Designing a nanobody against a bacterial monooxygenase family protein

A binder at this site has to cover aromatic and aliphatic side chains while also accommodating nearby charges of both signs. The target is a bacterial protein of the antibiotic biosynthesis monooxygenase family, and the site spans helices and a strand. Every structure and outcome here comes from computation, and no affinity has been measured.

Target sequence: MIRIAYKWKVQKSNQEKFKTAWAKATSKIRASKNGARGSVLLHSHQDSTEFLTIARWDTIESWQQFWKSPLKKEMQPMHDIAERLSVDVFEEIEDFTI

Starting nanobody: EVQLQASGGGLVQAGGSLRLSCAASRSLLDFLQAGWYRQAPGKQRELVASINDYGKTKYPDSVKGRFAISRDNAENTVYLQMNSLKPEDTAVYYCNTRDLRGREFWGQGTQVTVSS

Here is the predicted structure of the unmutated complex.
Amino acid sequence: MIRIAYKWKVQKSNQEKFKTAWAKATSKIRASKNGARGSVLLHSHQDSTEFLTIARWDTIESWQQFWKSPLKKEMQPMHDIAERLSVDVFEEIEDFTI
Amino acid sequence: EVQLQASGGGLVQAGGSLRLSCAASRSLLDFLQAGWYRQAPGKQRELVASINDYGKTKYPDSVKGRFAISRDNAENTVYLQMNSLKPEDTAVYYCNTRDLRGREFWGQGTQVTVSS
Repeated sequence: MIRIAYKWKVQKSNQEKFKTAWAKATSKIRASKNGARGSVLLHSHQDSTEFLTIARWDTIESWQQFWKSPLKKEMQPMHDIAERLSVDVFEEIEDFTI
Repeated sequence: EVQLQASGGGLVQAGGSLRLSCAASRSLLDFLQAGWYRQAPGKQRELVASINDYGKTKYPDSVKGRFAISRDNAENTVYLQMNSLKPEDTAVYYCNTRDLRGREFWGQGTQVTVSS
């Protein structure tokens, strides 16, 4: 399992649009049965303009294939109204959450 | 293996224009970001333009409105259009890319010299 962490700068006026765009993109990408396992959206308590989205993927290869596919365009509306600050790739070792 | 070939540098008078090219040995679709950096003698390397995989661009204030980065995915080439050049733009210019795993790749520099 792979986690992809996207950090975003989202001006306040665009934050509701950003949440809507993220929900639509996540639903489409997960429904395509391409190894996507969904995403979580987090809002920073320290910087009200900062968001973190964390996607879960079966493998790094499945995520890389998505990146090269037409389905990548489903994230375009998020990029139109927000700035992606970083992309970090993690291997999931353990998950003890409830 | 990724090779980046920067070209288009040279000597130009103040107020002139140059276009730099950075040809990649692989598809630009393999990268999250491409950019141009510059380094003048005795200074740190600084970003002058970046473009991400969604076409979003960034510029520092020192070049904003004068420089424009673009990409041509069919030619696997990233361009830097430099207009209204000033003597302080004199530097070695480097292109770079960052892949999906965050690995950076750098081209060899191309010299830009702006005379007054």

Numbering runs sequentially along each chain, without an antibody numbering scheme. Edits are always on the binder, and each trial is compared with the parent sequence, the best design up to that point.

In the starting model, the binder's CDR1 pairs D30 with target K68 and rests L32 on target W67 and V87. CDR2 contributes D53, Y54, K56 and K58, while CDR3 sets L100 and R101 against the helix bearing target I60, W63, Q64 and W67.

Trial 1 is Y54L/L100Y, and its predicted binding outlook is strongly negative. In the parent, Y54 lies against target K72, M75, Q76 and H79, and L100 against target W63, Q64 and W67. The variant has no reliable pose. Removing one ring and adding another may spoil the fit at either place, so the parent stays.

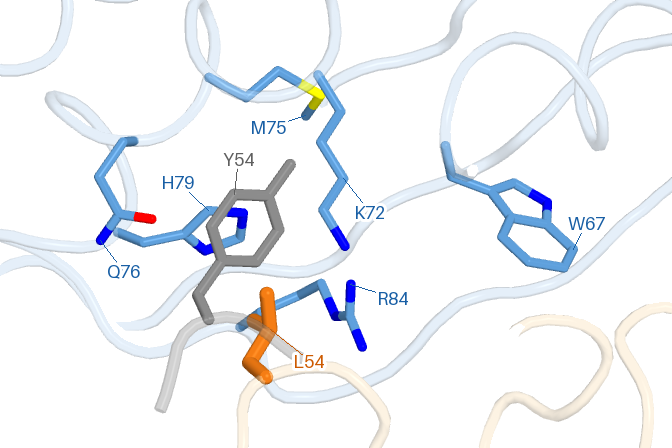
Y54L beside target W67, K72, M75, Q76 and H79, with the old side chain gray, the new one orange and target residues blue. In every panel, a dashed line is a polar contact in that particular model; the description keeps to bonds found in a majority of the models.

Trial 2 makes L29Q/Q33G/A34M/Y54F, and predicted affinity increases over the parent. F54 gives up the tyrosine's hydrogen bond to the backbone of target K72 but keeps its packing, adds target W67 and forms a backbone hydrogen bond with target Q76. A less polar ring may suit this patch. In CDR1, position 29 only grazes the target, and 33 and 34 make no lasting contact, though they could influence loop shape. All four edits carry forward and share the credit.

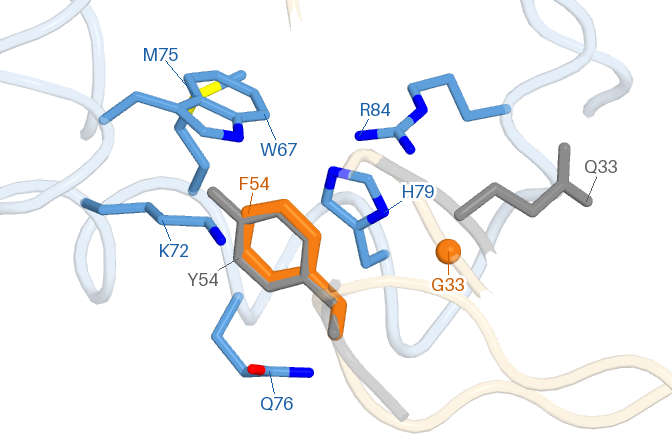
Y54F and Q33G, shown with target W67, K72, M75, Q76 and H79.

In trial 3, D30W/L32R is predicted to weaken binding greatly, and it is dropped. Tryptophan cannot replace D30's salt bridge to target K68, and arginine brings a charge where L32 touches target W67 and V87. Either could explain why the model no longer settles on a pose.

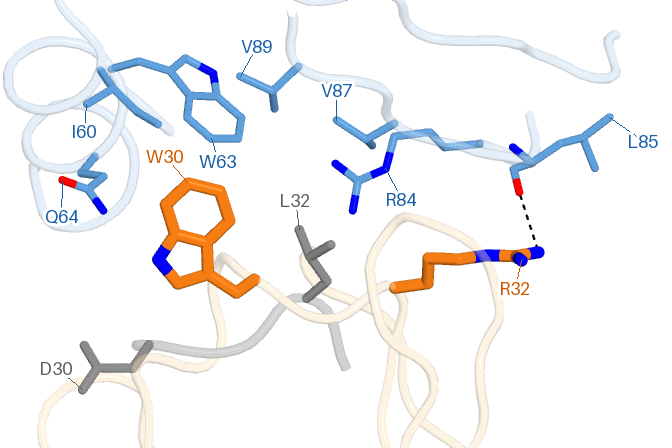
L32R and D30W, shown with target W63, Q64, R84 and V87.

For trial 4, D30N/L100T, the computed outlook is very poor. Asparagine keeps the shape of D30 without the charge that attracts target K68, while threonine offers target W63 and W67 less nonpolar surface than L100. No dependable pose emerges, and neither edit is kept.

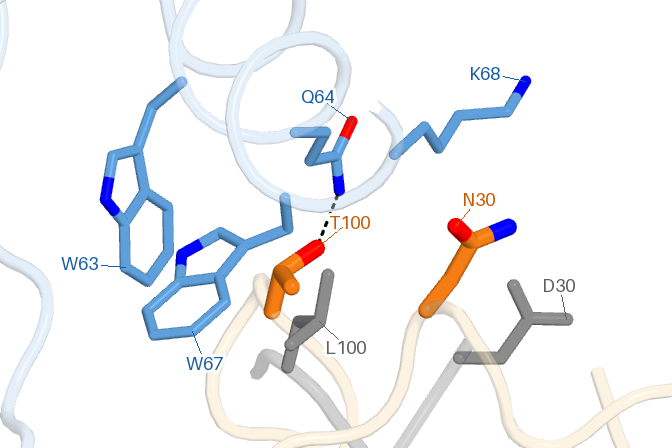
L100T and D30N near target W63, Q64, W67 and K68.

Trial 5 introduces N52T/D53E, and modelled affinity rises. E53 retains the aspartate's hydrogen bond and packing with target W67 and its salt bridge to target R84, but leaves target K72. T52 only brushes target R84, and binder L32 loses a backbone hydrogen bond to that residue. The contacts do not explain the gain, although the longer acid may reach its partners more comfortably. Both edits join the parent.

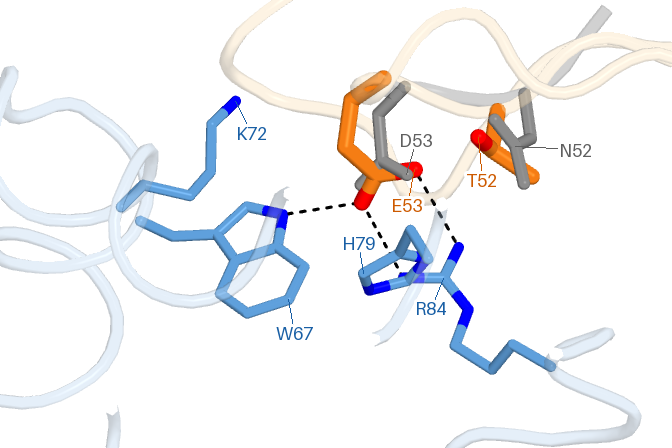
D53E and N52T near target W67, K72, H79 and R84.

In trial 6, G102A is predicted to strengthen binding. The new CDR3 methyl group only skims target V87 and V89, but other contacts shift. Binder L32 reaches target W63, L100 gains a backbone hydrogen bond with target Q64, and K56 bonds to the backbone of target A82, while R101 loses a salt bridge to target E61. Alanine is less flexible than glycine and may steady the loop. The benefit belongs to this lone edit, which is kept.

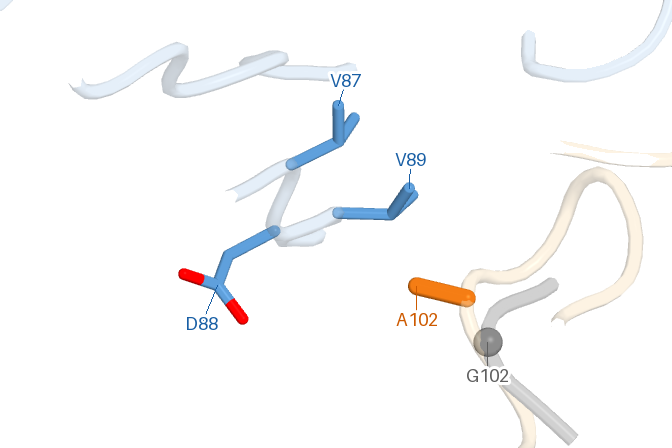
G102A beside target V87, D88 and V89.

Trial 7 is G55D/T57I, with a positive predicted outlook. Neither CDR2 position holds a steady target contact before or after. Between them, however, binder K56 trades its hydrogen bonds to the backbone of target H79 and A82 for packing on target H79 and D80 and a salt bridge to D80. The pair may help by repositioning this lysine, and both carry forward.

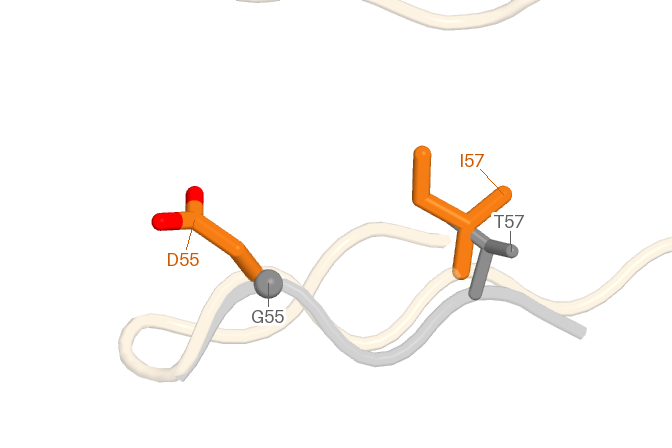
G55D and T57I, with no target residue close enough to draw.

Trial 8 makes F54Y/L100P, and predicted affinity falls far below the parent's. Y54 regains its hydrogen bond to the backbone of target K72, but both it and binder E53 lose target W67. P100 loses contact with target K68 and the backbone hydrogen bond with target Q64, consistent with proline having no amide hydrogen. Binder R101's renewed salt bridge to target E61 and a backbone hydrogen bond between E53 and target K72 apparently cannot compensate. The parent stands.

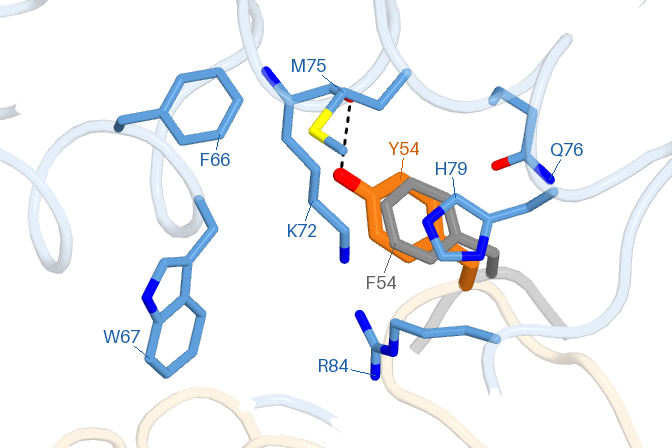
F54Y among target F66, W67, K72, M75, Q76 and H79.

In trial 9, L32W/R98I sharply weakens predicted binding and is discarded. Tryptophan may be too large for L32's place against target W63, W67 and V87. In CDR3, R98 sits near the like charge of target R84 but also hydrogen-bonds to the backbone of target V87. Removing that possible repulsion does not rescue the variant, whose placement is uncertain.

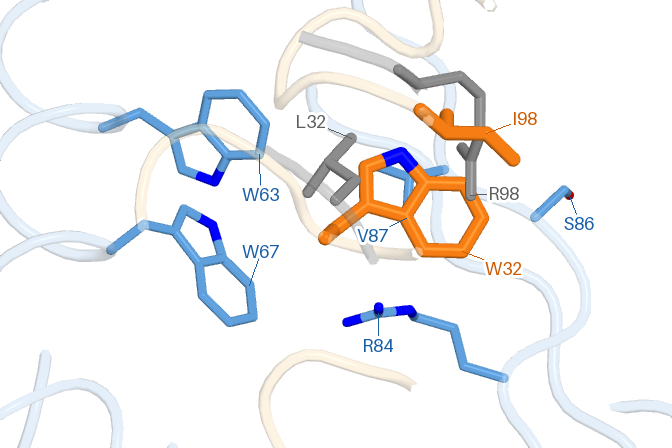
L32W and R98I near target W63, W67, R84 and V87.

For trial 10, L32I/E53F, the modelled outlook is strongly unfavorable. Isoleucine branches closer to the backbone than leucine, and phenylalanine cannot reproduce E53's hydrogen bond to target W67 or salt bridge to target R84. Without a trustworthy pose, the cause stays open. Neither edit is adopted.

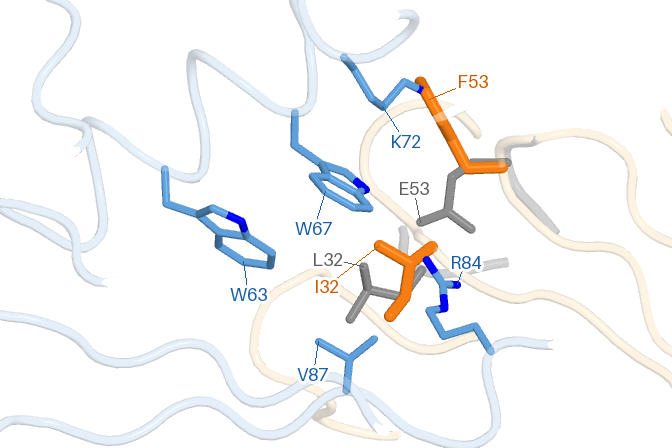
L32I and E53F laid onto the parent's pose, with target W63, W67, R84 and V87.

Trial 11 introduces T52W/L100F, and computed affinity drops steeply. T52 scarcely meets the target, whereas L100 already fits against target W63, Q64, W67 and K68. The larger rings may crowd the interface or distort their loops. The model finds no convincing arrangement, and the parent remains.

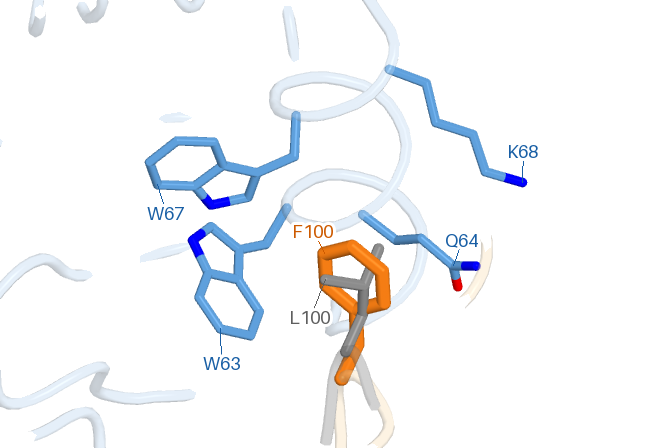
L100F against target W63, Q64, W67 and K68.

In trial 12, L32G/F54I is expected to weaken binding severely. Glycine removes one side chain that covers target W67, and isoleucine replaces the broad ring that spans from there to target H79. Lost packing probably accounts for the unresolved pose, and the pair is set aside.

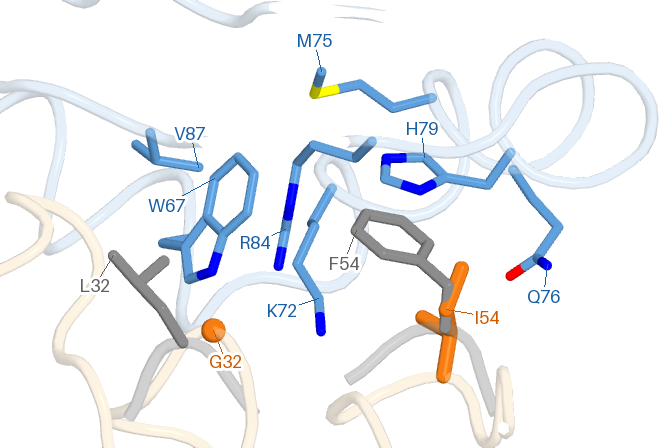
F54I and L32G laid onto the parent's pose, with target W67, M75, H79 and V87.

Trial 13 is L32N/F54V, and its predicted outlook is decidedly negative. Asparagine is close to leucine in size but offers a polar amide to target W63, W67 and V87. Valine is probably too short to cover F54's patch. The pose is unreliable, and neither edit stays.

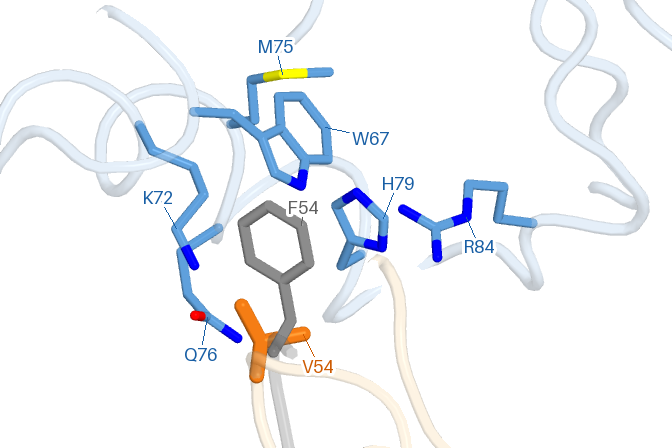
F54V laid onto the parent's pose, with target W67, K72, M75, Q76 and H79.

Trial 14 makes F54E/K56Q, and predicted affinity is greatly reduced. Glutamate puts a charge where the ring meets target W67 and M75, while glutamine forfeits K56's salt bridge to target D80. Any attraction between the new acid and target K72 appears insufficient to secure a pose. The parent is retained.

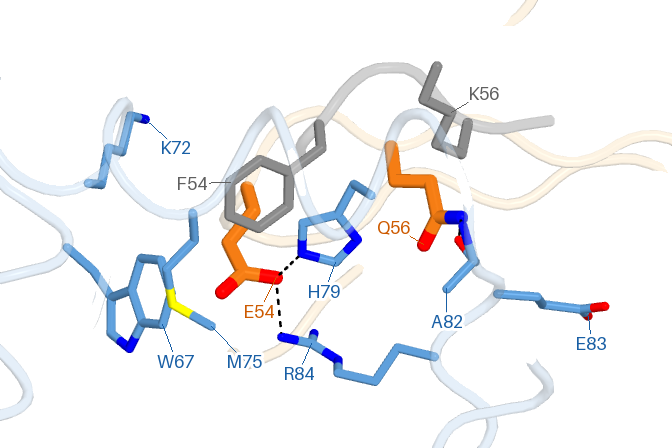
F54E and K56Q near target W67, K72, M75 and H79.

In trial 15, D30E/E53W/F54N/R101V markedly weakens modelled binding and is dropped. Position 30 stays acidic, but the acid facing target R84 and the ring at 54 both disappear, and the residue that meets target I60 is shortened. With four edits and no credible pose, the loss cannot be assigned to one.

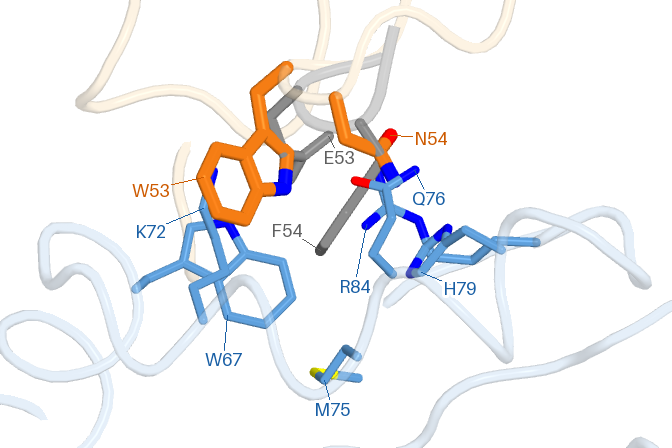
F54N and E53W laid onto the parent's pose, with target W67, K72, M75, H79 and R84.

For trial 16, L32N/T52V, the computed outlook is very unfavorable. Valine nearly matches threonine's shape at a position with little target contact. That makes the polar N32, facing target W63, W67 and V87, the likelier reason that no firm pose forms. Both edits are left behind.

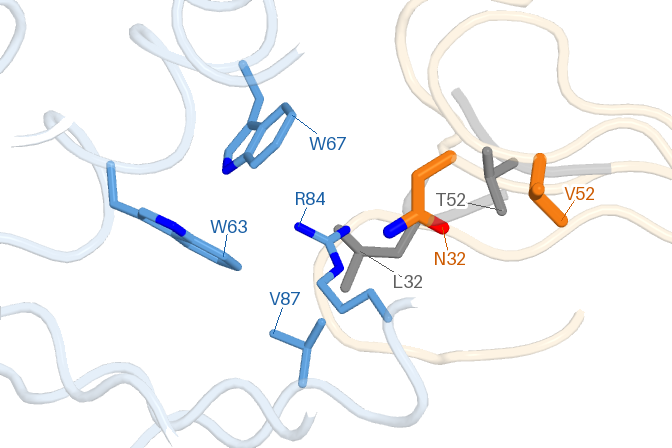
L32N and T52V near target W63, W67, R84 and V87.

Trial 17 introduces D30E/E53D/F54Y/A102G, and predicted affinity decreases sharply. E30 keeps the salt bridge to target K68 and adds packing there, while the other edits restore starting residues. D53 regains target K72, Y54 bonds to that residue's backbone but leaves target W67, and G102 loses its light touch on the target strand. Binder L32 recovers its backbone hydrogen bond with target R84, but K56 stops packing on target D80 and L100 loses its bond with target Q64. Extra polar contacts do not guarantee a better interface, and the parent stays.

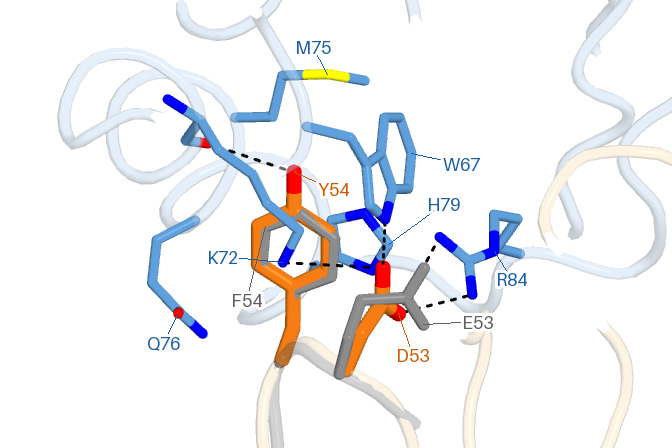
F54Y and E53D among target W67, K72, M75, Q76, H79 and R84.

The best design is the one from trial 7, carrying L29Q/Q33G/A34M/N52T/D53E/Y54F/G55D/T57I/G102A. It has a confidently modelled interface and is predicted to bind far better than the start.

Final nanobody: EVQLQASGGGLVQAGGSLRLSCAASRSLQDFLGMGWYRQAPGKQRELVASITEFDKIKYPDSVKGRFAISRDNAENTVYLQMNSLKPEDTAVYYCNTRDLRAREFWGQGTQVTVSS

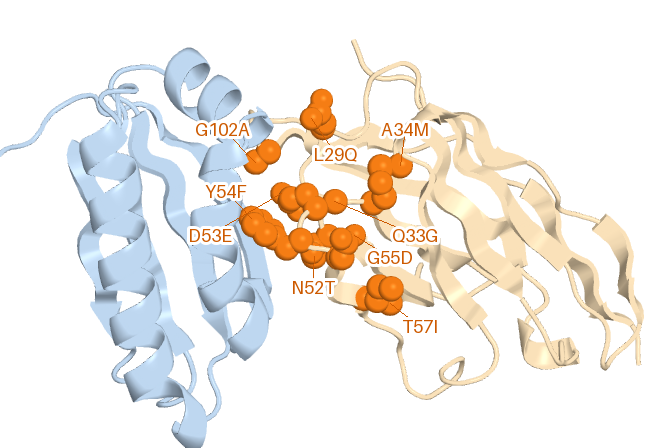
The whole final complex, with the target pale blue, the binder pale orange and side chains that differ from the start as orange spheres.

The predictions favor a binder that surrounds target W67 with leucines at 32 and 100, a phenylalanine at 54 and a hydrogen-bonding glutamate at 53. Around this core, they favor complementary charges: binder D30 with target K68, E53 with target R84, K56 with target D80 and K58 with target E83. Binder R98 holds the backbone of target V87, and R101 rests on target I60. Alanine is preferred to glycine at 102, and residues beside the contacts, such as D55 and I57, may help position their neighbors.

The predictions argue against changing the size, shape or polarity of either leucine, putting a nonaromatic residue at 54, or removing the charges at 30, 53 and 56. Each of those changes came with other edits, so these warnings describe patterns across variants and leave the cost of any single substitution uncertain.